# Side-chain swaps in a minibinder against ApaG

The target is protein ApaG from Gammaproteobacteria.

Target sequence: MDSADKVFVHVMPHYMAEESNADKNRYVFSYTVSITNETEQPVQLMSRHWIITNGETLATQEVRGDGVVGQQPIIQPGDSYTYTSGTVMEAPVGTMHGRYTMLDQDGEFFDVSIPVFTLAVTNSVH

Starting binder sequence: MIIFENPEEQLKLFRLFIRLLKENEELMEYFDKNQGLGFTAVLLKMIEKFDWVYDYIEKELKQ

All structures and binding outcomes described here are computed predictions, not measurements.

## Round 1: Q10N + R15D + L37W

The Q10N + R15D + L37W variant is predicted to associate with the target far less readily than the starting design, which serves as the reference. In the binder's first helix, Q10 lies against target V69 and Y83 and hydrogen-bonds to the T84 backbone, while R15 touches target M16 and forms a salt bridge with E19. In the second helix, the L37 backbone bonds to target R48. The variant has no reliable placement, but asparagine may be too short for T84, and aspartate would repel E19.

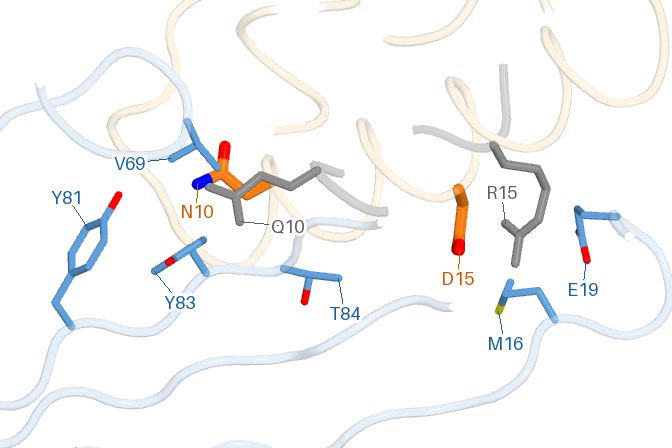
Q10N and R15D near target M16, E19, V69, Y83 and T84, with old side chains in gray, new ones in orange and target residues in blue. Throughout, dashed lines are the polar contacts of just the one model drawn; the discussion ignores those that don't recur across predictions.

## Round 2: Q10L + F14N + K22Q

The Q10L + F14N + K22Q variant is predicted to bind the target far worse, and its position is again uncertain. Binder F14, in the first helix, normally covers target M16, V28, G86 and T87, a patch that a small polar asparagine probably cannot fill. Leucine at binder position 10 has no side-chain amide to offer the target backbone. Binder K22 only grazes target E18 and E19 in the reference.

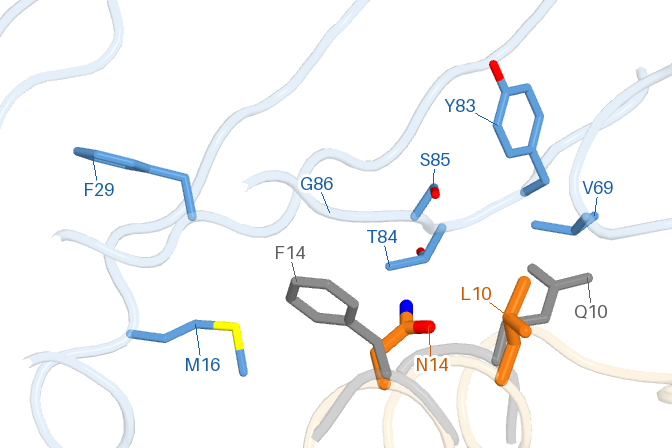
Q10L and F14N, overlaid on the earlier design's pose, near target M16, V69, Y83, T84 and G86.

## Round 3: E5A + F14Y + R15K

Versus the reference, E5A + F14Y + R15K binds far worse in the prediction. Binder Y14 stays against target M16, V28 and G86 and adds hydrogen bonds to the F29 and T87 backbone. Binder K15 keeps target M16 but loses the E19 salt bridge, while loop position 5 remains marginal. The lost bridge or the cost of burying a hydroxyl could explain the drop.

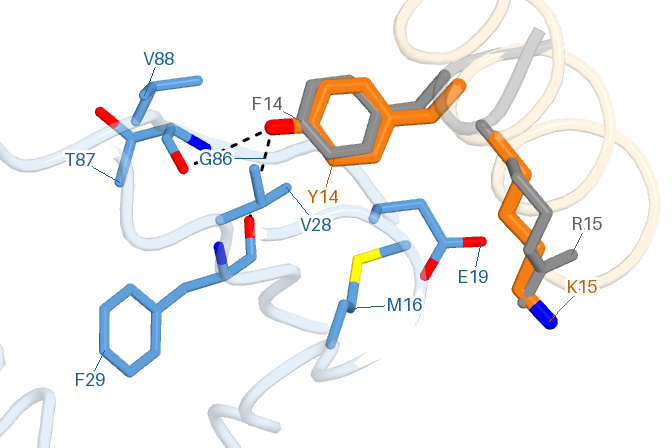
F14Y and R15K beside target M16, E19, V28, F29 and T87.

## Round 4: Q10M + L11Y + K22D

The Q10M + L11Y + K22D variant is expected to associate far less readily than the reference, and no dependable complex emerges. Methionine cannot reproduce the hydrogen bond of binder Q10. Its neighbor L11 rests against target M16 and T84, where tyrosine may be too bulky, and binder D22 would bring negative charge toward target E18 and E19.

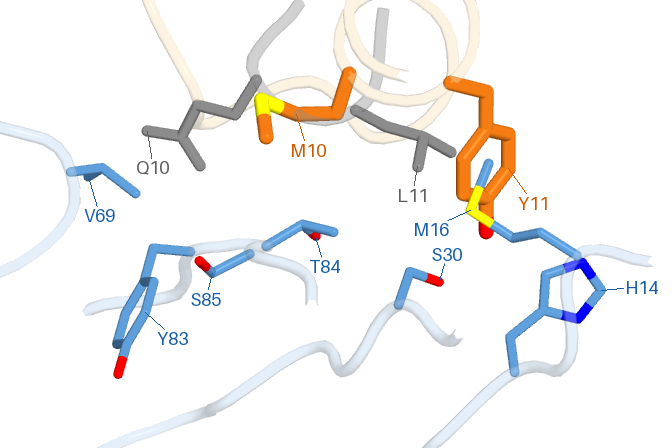
L11Y and Q10M near target M16, V69, Y83 and T84.

## Round 5: I3T + K22N + T40F

The I3T + K22N + T40F variant is predicted to bind the target about as well, and the reference stands. Near the binder's N-terminus, T3 gives up the contact that isoleucine makes with target G70 and Q71. In the third helix, F40 extends threonine's contact with target V69 to G70. Binder N22 hydrogen-bonds to the target E19 backbone, and binder R19 gains salt bridges to target E18 and E19. Gains and losses may cancel.

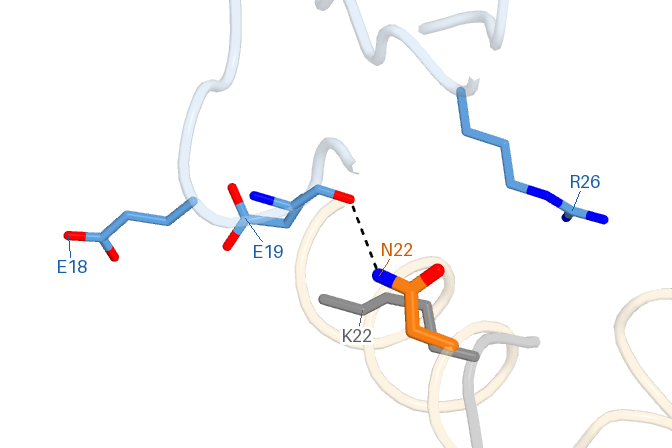
K22N beside target E18, E19 and R26.

## Round 6: R15Y + Q35M + L37E

Versus the reference, R15Y + Q35M + L37E is computed to bind far worse, with no trustworthy pose. Tyrosine lacks the charge that pairs binder R15 with target E19. Methionine removes the amide through which binder Q35, in the second helix, bonds to target Q61. Binder L37 contacts target R48 through its backbone, so the effect of glutamate there is unclear.

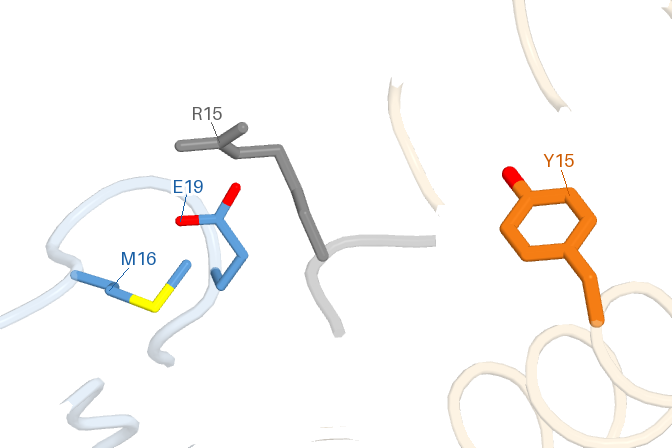
R15Y, overlaid on the earlier design's pose, near target M16 and E19.

## Round 7: P7A + Q35N + G36Y

The P7A + Q35N + G36Y variant associates far less readily than the reference in the prediction. Binder P7, in the first helix, sits against target T82 and Y83, whereas alanine only brushes T84. Binder N35 keeps the hydrogen bond to target Q61 but fits less closely, and Y36 retains glycine's backbone pairing with target R64. Binder I3 also leaves target G70. Since the hydrogen bonds survive, looser packing is a plausible cause.

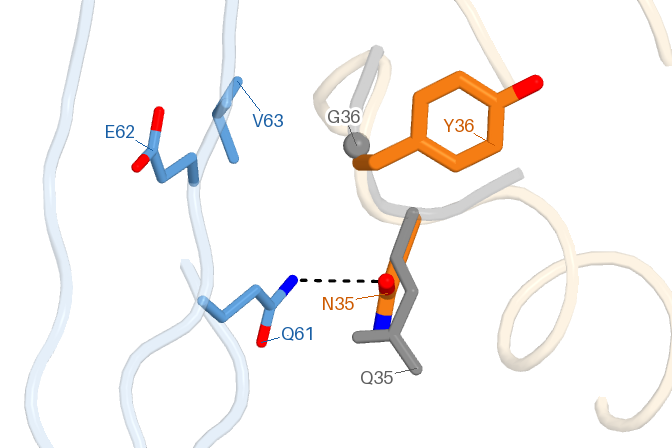
G36Y and Q35N beside target Q61, E62 and V63.

## Round 8: E5K + M28W + F39W

The E5K + M28W + F39W variant is predicted to bind the target better and becomes the reference. In the binder's second helix, M28 hardly reaches target R26, but the broad ring of W28 lies against both R26 and V88. In the third helix, W39 hydrogen-bonds to target S85, which phenylalanine could only rest against. Binder K5 stays peripheral.

Elsewhere, binder E25 gains salt bridges to target K24 and R26, and binder K22 settles against target E19. Binder I3, L37 and T40 lose their hold on target Q71, R48 and V69, respectively. The tryptophans are likely contributors, although neither is tested alone.

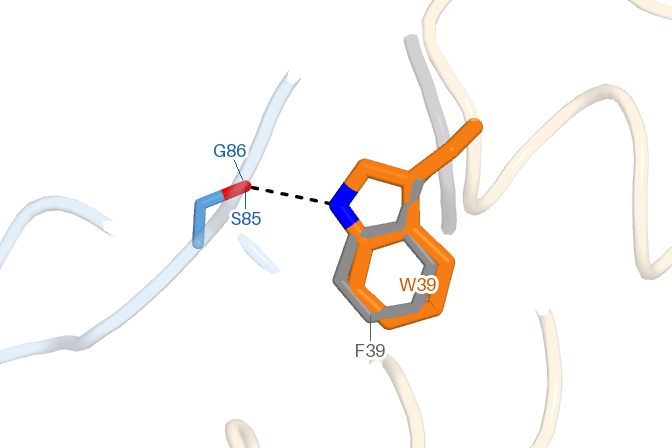
F39W beside target S85 and G86.

## Round 9: F4Y + E25A + G38L

Versus the reference, F4Y + E25A + G38L is expected to bind far worse. Binder Y4 loses phenylalanine's contact with target V69 and G70 and its backbone bond to Q71, and A25 forfeits the salt bridges to target K24 and R26. In the loop before the binder's third helix, L38 adds contact with target R48 and V63 through G65, which glycine scarcely reaches. However, binder P7, W28 and Q35 all lose contacts, suggesting that the added bulk may shift the binder.

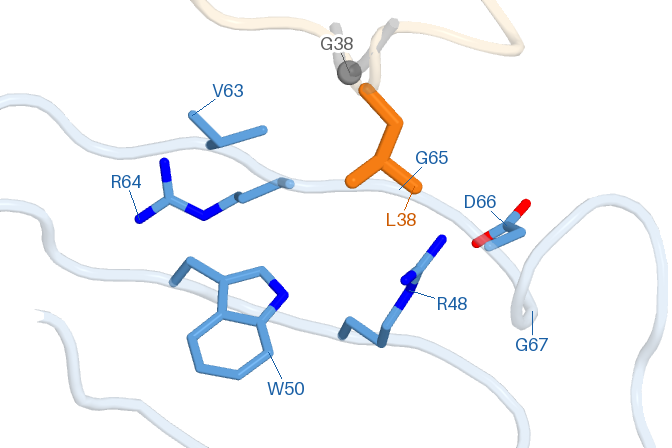
G38L beside target R48, V63, R64 and G65.

## Round 10: Q10V + K22Q + L37Y

The Q10V + K22Q + L37Y variant is predicted to associate far less readily than the reference. Binder V10 only skims target V69 and T84 and lacks glutamine's hydrogen bond. Nearby, binder P7 leaves target T82 and Y83, and L11 leaves target M16. Binder Q22 bonds to the backbone of target E19 instead of E18, and Y37 is as marginal as leucine. The pattern suggests that Q10 helps seat the first helix.

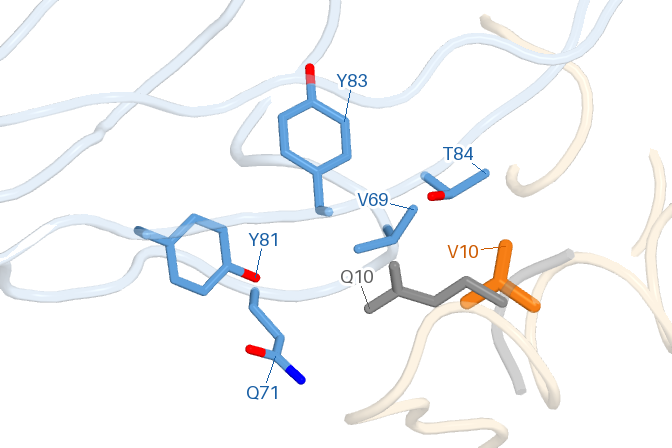
Q10V near target V69, Y83 and T84.

## Round 11: F4P + N34H + T40Y

The F4P + N34H + T40Y variant binds the target better in the prediction and replaces the reference. Binder P4 keeps the contact with target V69 and the backbone bond to Q71, and its ring may stiffen the binder's N-terminal loop. Binder Y40 covers target V69 and G70, where threonine had only a glancing contact. Binder W39 now also reaches V69, and the L37 backbone bond to target R48 returns. Position 34 makes no lasting contact with either side chain. Fuller coverage of the target's V69 loop may explain the gain.

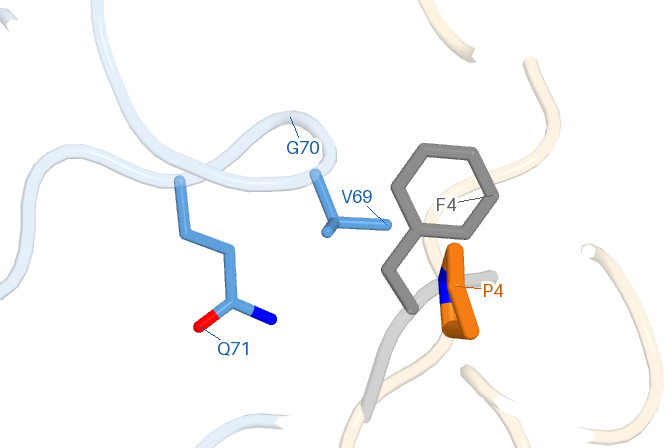
F4P beside target V69, G70 and Q71.

## Round 12: Q10L + G38F + Y40F

Versus the reference, Q10L + G38F + Y40F is computed to bind far worse and cannot be placed reliably. Binder position 10 again loses the amide that bonds to target T84, and a ring at position 38 may crowd target R48 and V63. Y40F seems a less likely cause, since phenylalanine reaches target V69 and G70 in round 5.

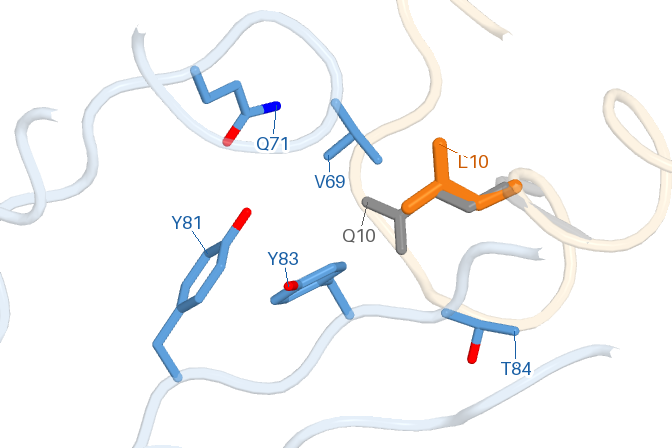
Q10L near target V69, Y83 and T84.

## Round 13: F31Y + Q35R + K59R

The F31Y + Q35R + K59R variant is expected to associate as readily as the reference, which is retained. In the binder's second helix, Y31 rests on target V88 as phenylalanine does. Binder R35 keeps glutamine's hydrogen bond to target Q61 and reaches farther, bonding to the V88 backbone and forming a salt bridge with E90. Position 59 stays off the interface. The loss of contact between binder R15 and target M16 may offset these additions.

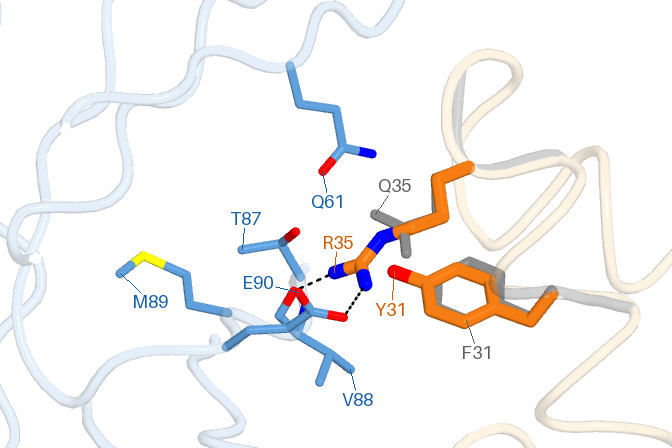
Q35R and F31Y beside target Q61, V88 and E90.

## Round 14: K22N + L27V + Q35R

The K22N + L27V + Q35R variant is predicted to bind the target about as well and is not carried forward. Binder R35 again links target Q61, V88 and E90. Binder N22 trades lysine's bond to the target E18 backbone for one to E19, and position 27 has no stable contact before or after. The contacts do not explain why arginine's wider reach brings no gain.

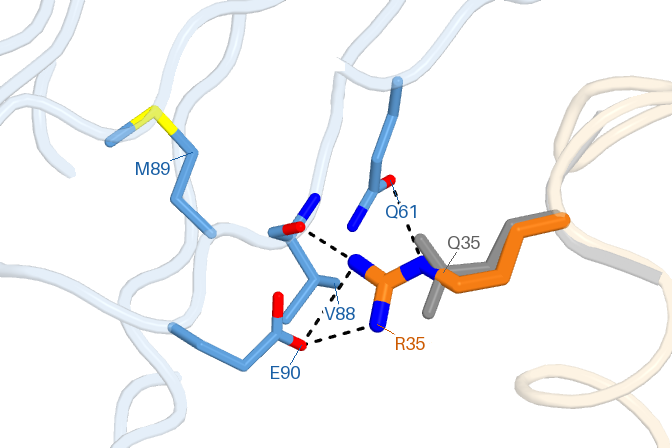
Q35R beside target Q61, V88 and E90.

## Round 15: I3D + K22N + E58K

Versus the reference, I3D + K22N + E58K binds equally well in the prediction, leaving the reference unchanged. Binder D3 hydrogen-bonds to target Q71, which isoleucine only brushes, but binder P4 loses its hold on V69 and Q71. Binder N22 again bonds to the target E19 backbone, binder R19 gains a salt bridge to that glutamate, and position 58 remains out of contact. These exchanges appear to balance.

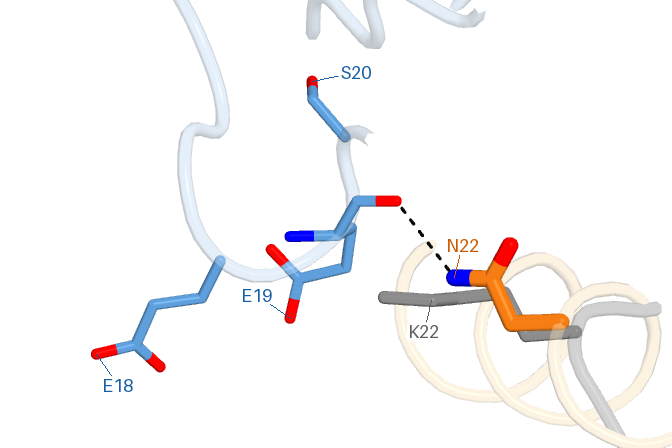
K22N beside target E18, E19 and S20.

## Round 16: K22N + N24D + W28F

The K22N + N24D + W28F variant is computed to associate as readily as the reference, which again stands. Binder F28 keeps tryptophan's contact with target R26 but not V88, suggesting that a smaller ring suffices. Binder N22 repeats its bond to the target E19 backbone, and loop position 24 engages the target with neither side chain.

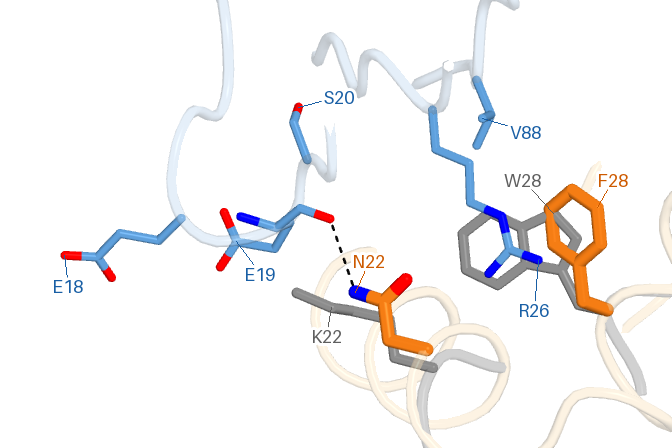
K22N and W28F near target E18, E19, R26 and V88.

## What the target wants from a binder

The best design is the round 11 variant, which carries F4P + E5K + M28W + N34H + F39W + T40Y. It has a confidently modelled interface and is predicted to bind better than the starting design.

Final binder sequence: MIIPKNPEEQLKLFRLFIRLLKENEELWEYFDKHQGLGWYAVLLKMIEKFDWVYDYIEKELKQ

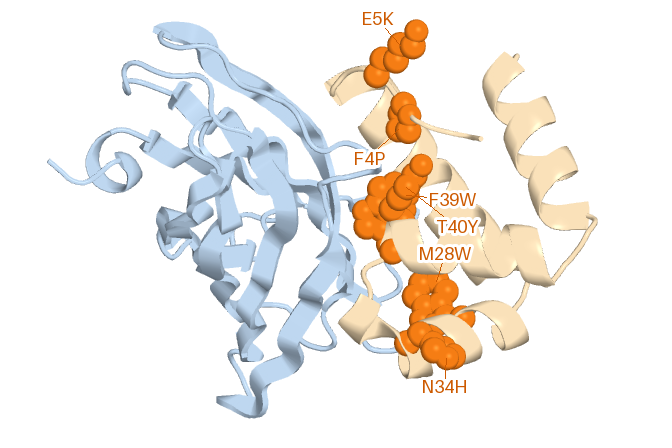
The whole final complex, with the target in pale blue, the binder in pale orange and side chains that differ from the start as orange spheres.

Because swaps always come in groups, individual preferences are inferences. In the binder's first helix, the predictions favor glutamine at 10 for the target T84 backbone, phenylalanine at 14 for the patch around M16 and V28, and arginine at 15 for E19. Binder P7 and L11 add nonpolar contact alongside them. Every variant altering one of these positions is predicted to bind far worse, even when the swaps are conservative.

Beyond that helix, the predictions favor aromatic rings at binder positions 28 and 31 for target R26 and V88, and tryptophan at 39 and tyrosine at 40 for S85 and the V69 loop. They also favor proline at 4 against that loop, glutamate at 25 for target K24 and R26, and glutamine or arginine at 35 for Q61. Binder position 22 accepts lysine or asparagine.

The swaps to avoid, by these predictions, are those that remove the amide or the reach of binder Q10, disturb F14 or R15, or add bulk at G36 or G38. Replacements of L37 also appear only in poorly scoring company, so the binder segment beside target R48 and R64 is best left as it is.